A nanobody against a DUF5615 family PIN-like protein

The surface this nanobody covers is mostly helical, with exposed hydrophobic side chains flanked by acidic ones. It belongs to a DUF5615 family PIN-like protein from an uncultured Jannaschia species. Every structure here is computed, and every judgment of binding comes from a prediction about the interface, with nothing measured.

Target: MKLLFDQNLGHRLPLRLADLFPGSTQVRLIDLDRAPDTDIWENAAQEGFAIATRDVDLAEIATLRGAPPLVVWLRGGNSSTAAVEAALRARYVDIVAAEESGAACVEVWW

Starting nanobody: QVQLVETGGGLVQPGGSLRLSCTASGFTISDNLMTWYRQAPGKQRELVAVITANGGTTNYTDSVRGRFTISRDNTKNMVYLQMNSLKPEDTAVYYCNVRGSKSWGQGTQVTVSS

Predicted starting complex, target first:
């Protein structure tokens, strides 16, 4: 599965996580960094991304509209690239299970 | 032809151990994320464990964490699942696969019963 990272997450995350999440990118790299959340949502659905975000508004869109795409809602206090990478690695099986079950949102805490 | 053959299942008492093996042929596992899934009667197939191509990262579903260990030997084109402290709820057919493949082998039956 591939992730679309929101603009507030480290731009190196796609490359650092390429072993588990090949094909991932970040909204700034596809010129969506100033787009409304609904446009980010629709792009992710069309392009086959799950969305990785700290933004409650994207998690709320997931609740209202359902999957696809899955929203991976990052709930940890430490937003460093290393902390986010470690959290996504630690919860990989849970994230895949959420996607395979058709869940709208999975919460990742650390 | 691409093939994955699971072996090492059997009947074991609660608290026992089993080691599952997966032999791949027709492709090399060296560049692939490898997985173990299981399917209990009447349930959906569920992801149990994953290992990255270089073996640097492993991960598990919560119900097996600390009891099961996935490993790989790329030189033998094999994947393993060491299962310790087995419980009746671990009873299932176990499948190995490449991450994202929809093509499944026959699996190997694990039965944990007193």
């Amino acid at each position: 599965m591939k992730l679309l990272f929101d603009q507030n997450l480290g731009h190196r995350l796609p490359l650092r996580l390429a072993d588990l999440f090949p094909g991932s990118t970040q909204v700034r790299l596809i010129d969506l960094d100033r787009a409304p959340d609904t446009d980010i949502w629709e792009n992710a659905a069309q392009e086959g991304f799950a969305i990785a975000t700290r933004d409650v508004d994207l998690a709320e869109i997931a609740t209202l509209r359902g999957a696809p795409p899955l929203v991976v809602w990052l709930r940890g206090g430490n937003s460093s690239t290393a902390a986010v990478e470690a959290a996504l690695r630690a919860r990989y099986v849970d994230i895949v299970a959420a996607e395979e079950s058709g869940a709208a949102c999975v919460e990742v805490w650390w | 032809q691409v093939q994955l053959v699971e072996t090492g299942g059997g009947l074991v008492q609660p608290g026992g151990s089993l080691r599952l093996s997966c032999t791949a042929s027709g492709f090399t596992i060296s560049d692939n994320l490898m997985t173990w899934y299981r399917q209990a009667p009447g349930k959906q197939r569920e992801l149990v464990a994953v290992i990255t191509a270089n073996g640097g990262t492993t991960n598990y579903t919560d119900s097996v964490r600390g009891r099961f260990t996935i490993s790989r030997d790329n030189t033998k084109n094999m994947v393993y699942l060491q299962m310790n402290s087995l419980k009746p709820e671990d009873t299932a057919v176990y499948y190995c696969n490449v991450r994202g493949s929809k093509s499944w082998g026959q699996g190997t039956q694990v039965t944990v019963s007193s």

Residues are numbered sequentially along each chain, not by an antibody scheme, and mutations are always in the binder. At the start, its CDR1 and CDR2 loops lie over target Asp19, Leu20 and Tyr92, while CDR3 reaches target Glu99. From the framework, Leu47 rests on target Val93 and Val96, and Tyr37 hydrogen-bonds to target Glu100.

The first round combines p.Thr57Phe, p.Asn59Phe and p.Arg99Ile. Thr57 only grazes the target, Asn59 hydrogen-bonds to the backbone of target Arg89 and Ala90, and Arg99 forms a salt bridge with target Glu99 and a hydrogen bond with target Tyr92. The variant is predicted to engage the target far less strongly than the starting design. It cannot be placed reliably, so there are no new contacts to read. Losing two polar anchors is a plausible cause.

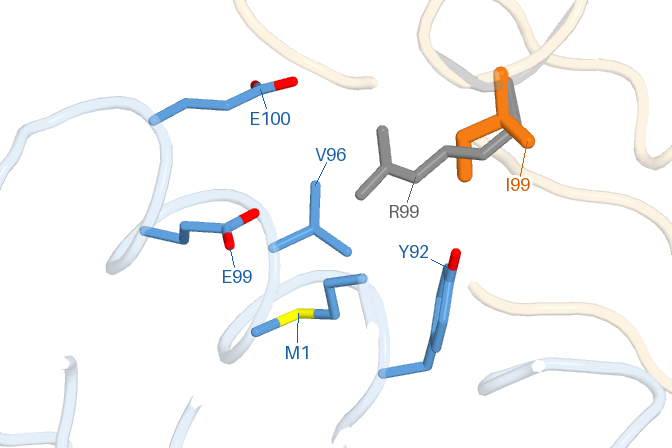
p.Arg99Ile is overlaid on the earlier pose near target Tyr92, Val96 and Glu99, with the old side chain gray, the new one orange and target residues blue. Only one of the repeated predictions is pictured each time, with dashes for its possible hydrogen bonds; the text counts only contacts that most of the models share.

Next come p.Leu33Val, p.Val50Ala and p.Asn59Gly. Leu33 touches target Leu20, Val50 touches target Tyr92, and Asn59 supplies its backbone hydrogen bonds. In this model, the mutations appear to leave the binder much worse at binding, with no dependable pose. All three shorten a side chain, which may leave gaps in the interface.

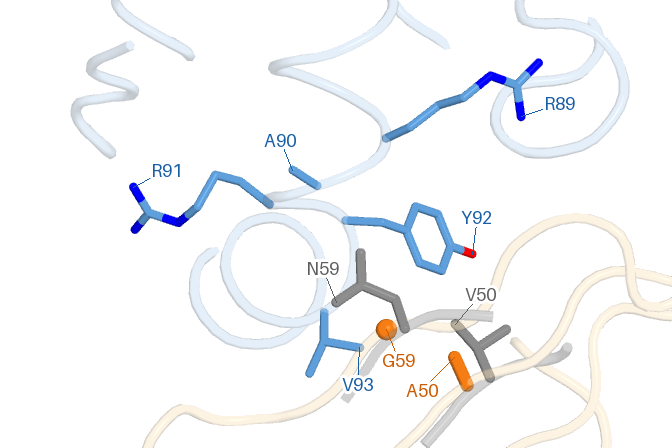
p.Asn59Gly and p.Val50Ala are shown with target Arg89, Ala90, Tyr92 and Val93.

Round three pairs p.Val50Phe, at the contact with target Tyr92, with p.Asn59Phe and p.Arg99Ile, at the two polar anchors. Predicted affinity falls far below that of the starting design. The binder's position is again uncertain, and because two mutations are shared with round one, we learn little about phenylalanine at 50.

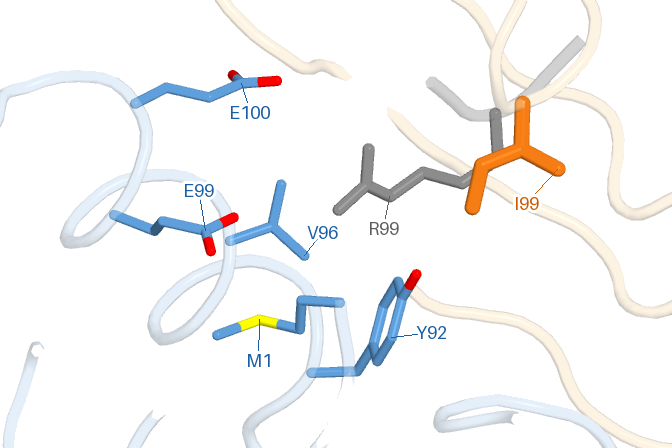
p.Arg99Ile is overlaid on the earlier pose beside target Tyr92, Val96, Glu99 and Glu100.

Round four makes only p.Thr52Ile, in a CDR2 residue lying against target Asp19 and Leu20. Once it is made, the modelled interaction is badly undermined and no trustworthy pose emerges. Isoleucine trades a hydroxyl for hydrocarbon bulk, which may fit poorly beside the aspartate in this particular arrangement of the binder.

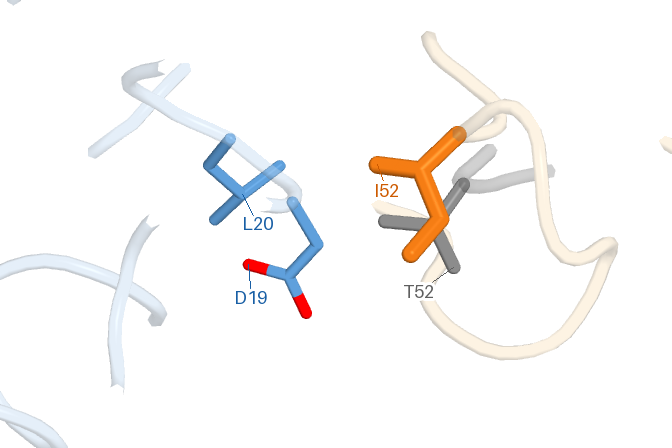
p.Thr52Ile is shown with target Asp19 and Leu20.

Round five brings p.Leu33Phe, p.Thr57Lys and p.Arg99Lys. The old residues respectively touch target Leu20, brush the surface around target Asp19, and pair with target Glu99. The bottom line is much poorer predicted binding. Lysine keeps the positive charge at 99, but without a reliable pose we cannot tell which change is responsible.

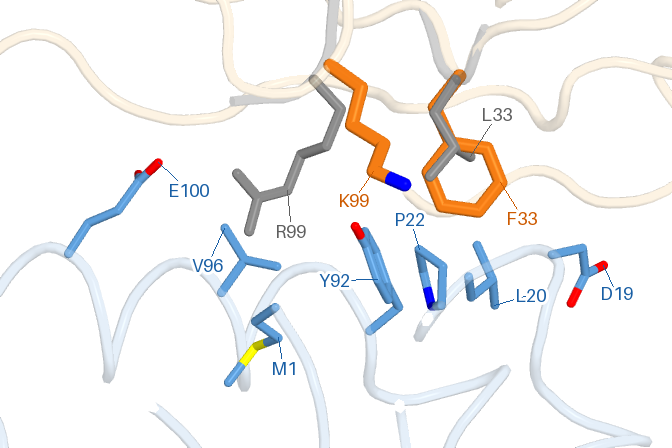
p.Arg99Lys and p.Leu33Phe are overlaid on the earlier pose near target Leu20, Tyr92, Val96 and Glu100.

Round six applies p.Thr52Val, p.Asn59Asp and p.Arg99Leu, altering the contact with target Asp19 and Leu20 and both polar anchors. Under these mutations, expected affinity goes down sharply, and the docking is unresolved. Removing a positive charge while adding a negative one probably suits this acidic surface poorly.

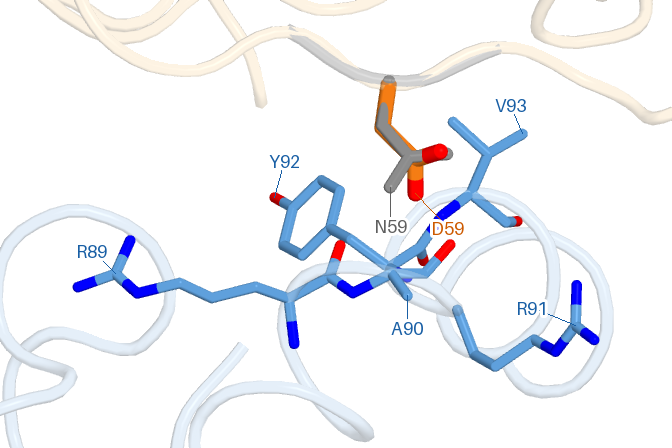
p.Asn59Asp is overlaid on the earlier pose beside target Arg89, Ala90 and Val93.

Round seven, still working from the starting design, combines p.Leu33Arg, p.Val50Ile and p.Thr52Ile. The old residues at 33 and 52 share target Leu20, and Val50 meets Tyr92. This variant is predicted to engage the target far more strongly and becomes the best design so far, carrying all three mutations forward.

The pose shifts. Arg33 now lies against target Val96 and forms salt bridges with Glu99 and Glu100. Ile50 spans target Tyr92, Val93 and Val96, and Ile52 reaches target Pro22. Binder Thr57 gains a hydrogen bond to the backbone of target Asp19, while the bonds from Asn59 to target Arg89 and from Arg99 to target Tyr92 go. Charge pairing and fuller hydrophobic burial probably outweigh those losses, though no single mutation can take the credit. Notice that p.Thr52Ile fared badly alone: its effect seems to depend on its neighbors.

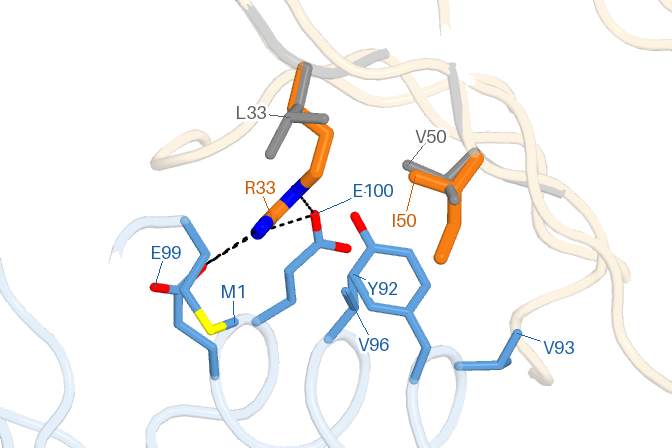
p.Leu33Arg and p.Val50Ile are shown with target Tyr92, Val93, Val96, Glu99 and Glu100, the old binder overlaid on the new pose.

Round eight makes p.Gly55Pro at a CDR2 position with no consistent target contact. In this model, the binder appears better at binding, and the proline is kept. Its ring rests against target Asp19. Proline also restricts the backbone, so it may reduce the cost of ordering the loop on binding.

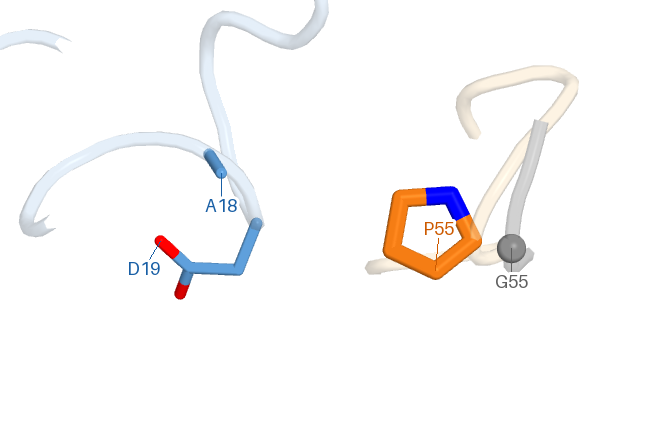
p.Gly55Pro is shown with target Ala18 and Asp19.

Round nine tests p.Arg33Tyr, replacing the residue that pairs with target Glu99 and Glu100. Predicted affinity drops far below that of the best design so far. Tyrosine still touches target Val96 and hydrogen-bonds to Glu100, but both of the position's salt bridges vanish, as does binder Tyr37's bond to that glutamate. A neutral donor seems a poor substitute for a cation here.

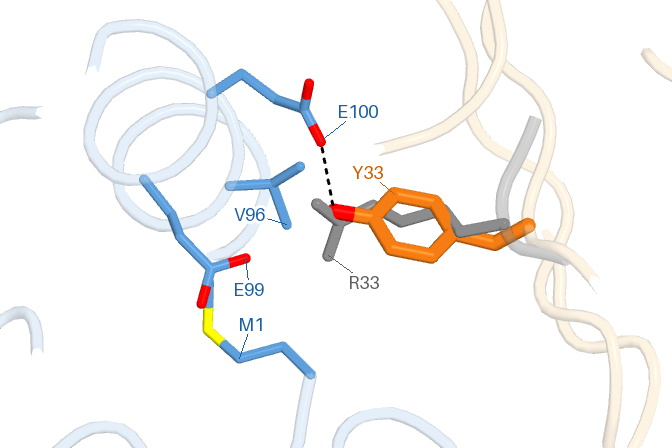
p.Arg33Tyr is shown with target Val96, Glu99 and Glu100.

Round ten makes p.Thr57Tyr, where threonine sits against target Asp19 and bonds to its backbone. With this mutation, the computed interaction is greatly weakened. The ring finds target Leu20, but the hydrogen bond is gone, binder Pro55 leaves target Asp19 and binder Leu47 leaves target Val93. The larger side chain probably keeps the loop from seating closely.

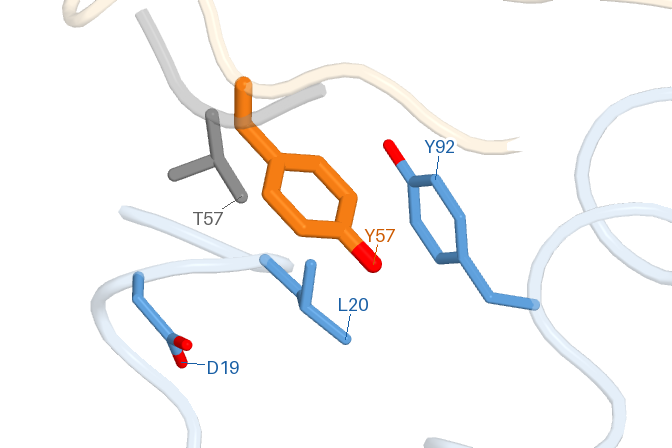
p.Thr57Tyr is shown with target Asp19, Leu20 and Tyr92.

Round eleven tries p.Arg33Lys at the contact with target Val96 and the two glutamates. The upshot is much poorer predicted binding. Lysine retains both salt bridges and still touches the valine, although binder Arg99 loses its bridge to target Glu99. These contacts only partly explain so large a drop. Arginine's broad guanidinium group may hold two carboxylates in a way that a single amino group cannot.

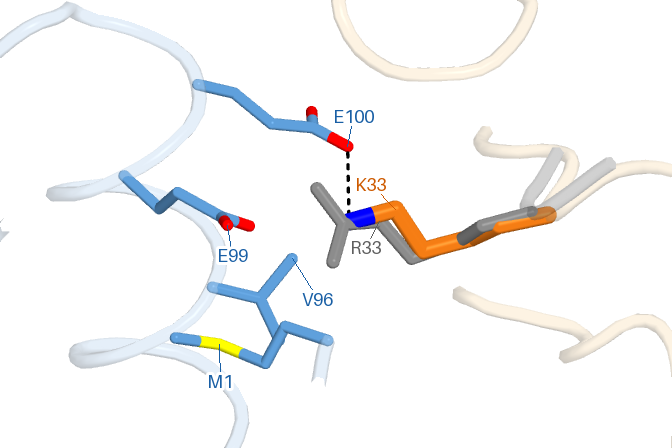
p.Arg33Lys is shown with target Val96, Glu99 and Glu100.

Round twelve introduces p.Ile50Arg, where isoleucine covers target Tyr92, Val93 and Val96. Under this mutation, expected affinity falls steeply, and the binder has no convincing placement. Burying a long, charged side chain against this hydrophobic patch is probably costly.

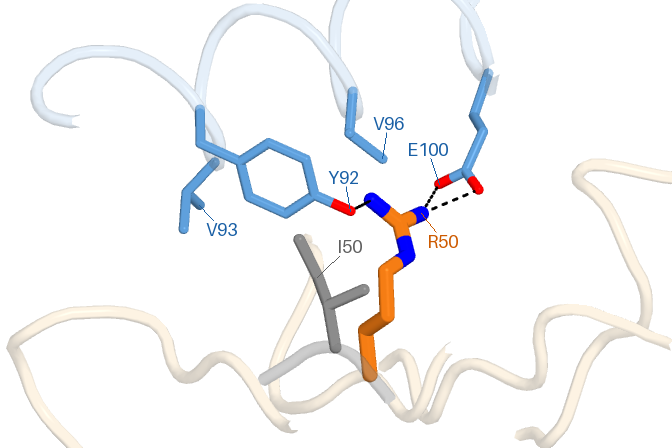
p.Ile50Arg is shown with target Tyr92, Val93, Val96 and Glu100.

Round thirteen combines p.Arg33Ile, p.Ile50Val and p.Ile52Thr. The old residues serve the target's glutamate pair, its Tyr92 patch, and its Leu20 and Pro22, respectively. The variant is predicted to engage the target far less strongly than the best design so far. The pose shifts, and the contacts resemble those at the start: Ile33 meets target Leu20, Val50 keeps only Tyr92, and Thr52 returns to Asp19 and Leu20. This suggests that the three positions together set how the binder sits.

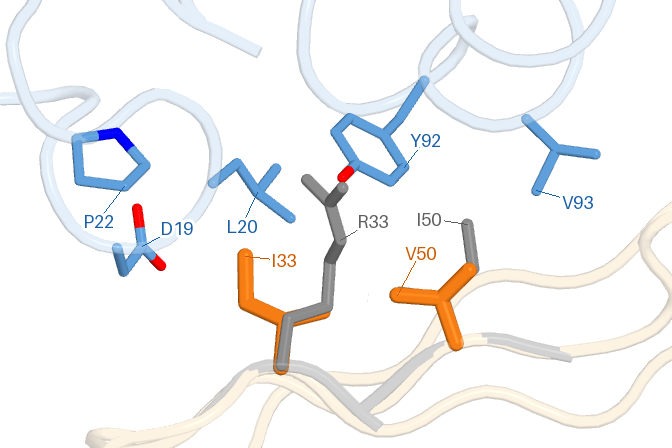
p.Arg33Ile and p.Ile50Val are shown with target Leu20, Tyr92 and Val93, the old binder overlaid on the new pose.

Round fourteen brings p.Arg33Ser, p.Thr35Ile and p.Thr57Tyr. Arg33 holds the target glutamates, Thr35 skims target Glu100, and Thr57 bonds to target Asp19. In this model, the binder appears much worse at binding, and its pose is undetermined. That fits the single mutations at 33 and 57, and leaves the role of 35 open.

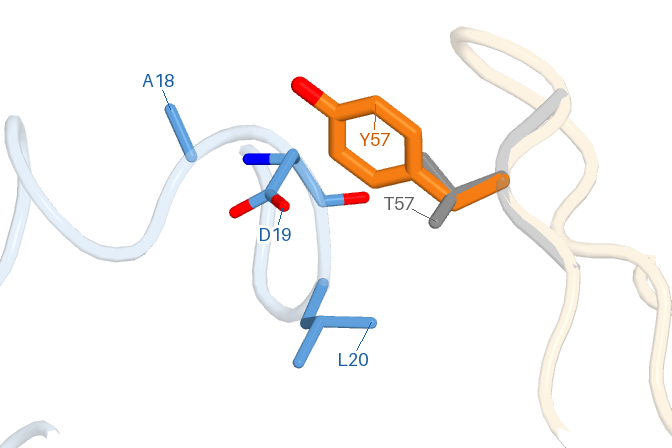
p.Thr57Tyr is overlaid on the earlier pose beside target Ala18, Asp19 and Leu20.

Round fifteen makes p.Ile52Leu, p.Asn54Asp and p.Asn59Ala. Ile52 touches target Leu20 and Pro22, Asn54 just brushes Pro22, and Asn59 lies against target Tyr92 and Val93. Predicted affinity increases relative to the best design so far, and all three are carried forward. Leu52 keeps target Leu20, Ala59 keeps Tyr92, Asp54 stays peripheral, and binder Pro55 picks up target Pro22. The loop may settle more comfortably, but the contacts offer no clear explanation and no mutation is isolated.

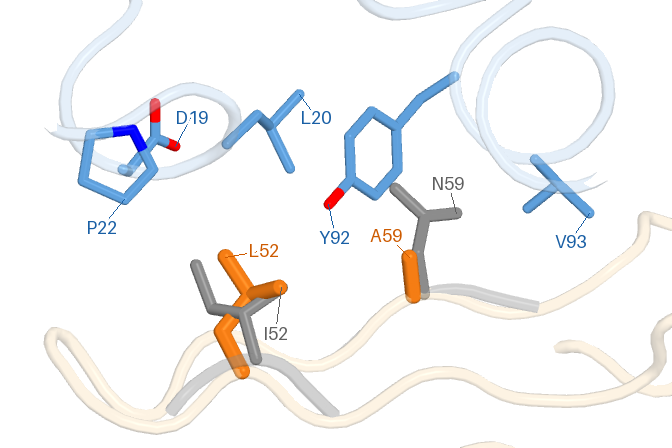
p.Ile52Leu and p.Asn59Ala are shown with target Leu20, Pro22, Tyr92 and Val93.

Round sixteen makes p.Ile50Gly at the contact with target Tyr92, Val93 and Val96. Once it is made, the modelled interaction is severely undermined. The binder moves, leaving Gly50 in faint contact with target Thr63 and Leu64. Binder Leu47 loses target Val96 and Ala97, and the Arg99 salt bridge breaks. The isoleucine's hydrophobic bulk seems to hold the binder on its site.

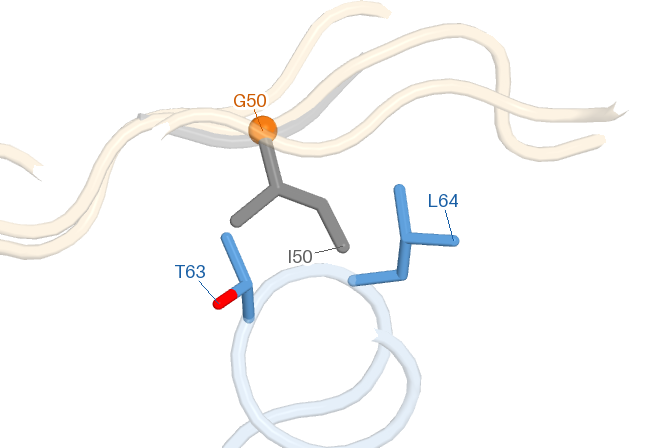
p.Ile50Gly is shown with target Thr63 and Leu64, the old binder overlaid on the new pose.

Round seventeen combines p.Leu52Thr, p.Pro55Gly and p.Thr58Glu. Leu52 touches target Leu20, Pro55 touches target Asp19 and Pro22, and Thr58 makes no lasting contact. The bottom line is far poorer predicted binding. Thr52 only skims the surface, neither Gly55 nor Glu58 engages it, and binder Thr57 trades its hold on target Asp19 for contact with Leu20. CDR2 probably loosens, in keeping with round eight.

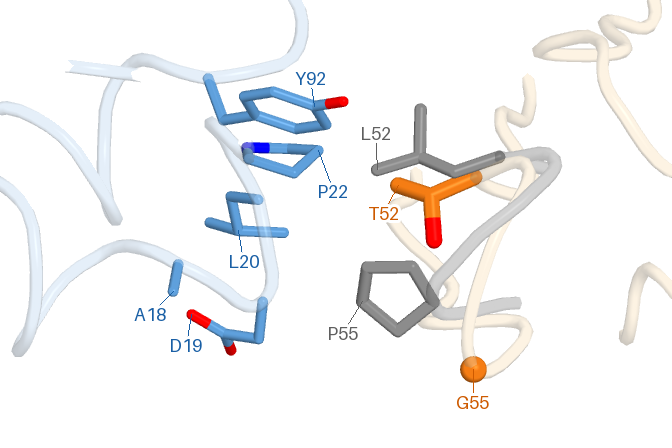
p.Leu52Thr and p.Pro55Gly are shown with target Asp19, Leu20, Pro22 and Tyr92.

Round eighteen applies p.Arg33Gly, p.Thr35Arg and p.Leu52Pro, at residues that respectively bridge the target glutamates, graze Glu100 and touch Leu20. Under these mutations, expected affinity goes down sharply, with no credible pose. Arginine at 35 does not appear to compensate for its removal from 33, though proline at 52 could also distort the strand leading into the loop.

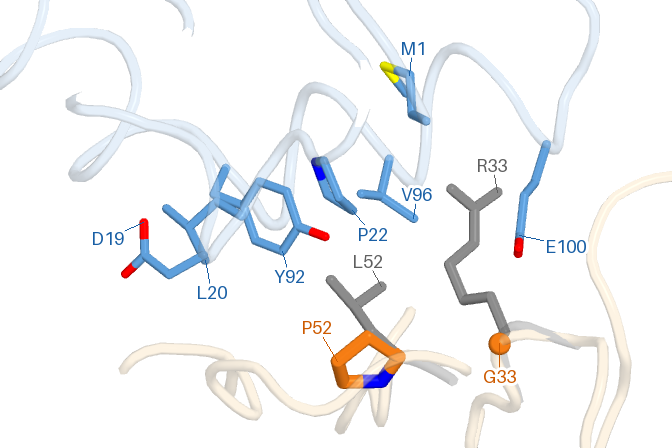
p.Arg33Gly and p.Leu52Pro are overlaid on the earlier pose near target Leu20, Pro22, Val96 and Glu100.

The best design overall comes from round fifteen and carries p.Leu33Arg, p.Val50Ile, p.Thr52Leu, p.Asn54Asp, p.Gly55Pro and p.Asn59Ala. Its interface is modelled with confidence, and it is predicted to bind far better than the starting nanobody.

Final nanobody: QVQLVETGGGLVQPGGSLRLSCTASGFTISDNRMTWYRQAPGKQRELVAIILADPGTTAYTDSVRGRFTISRDNTKNMVYLQMNSLKPEDTAVYYCNVRGSKSWGQGTQVTVSS

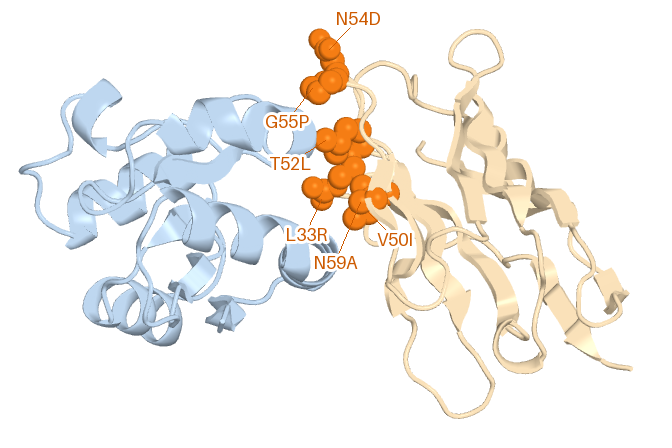
The whole final complex is shown with the target pale blue, the binder pale orange and side chains that differ from the start as orange spheres.

The predictions favor a binder that serves three parts of this target. Its Glu99 and Glu100 want arginine at binder position 33, accompanied by Tyr37 and Arg99, although neither of those is tested alone. Its patch of Tyr92, Val93, Val96 and Ala97 wants aliphatic cover from binder Ile50 and Leu47, with alanine sufficient at 59. Its Asp19, Leu20 and Pro22 want a close-fitting CDR2, with proline at 55, a small hydrogen-bonding threonine at 57, and leucine at 52 when Arg33 and Ile50 are present. The same predictions argue against replacing Arg33 even with lysine, putting arginine or glycine at 50, or forcing a bulky ring into 57.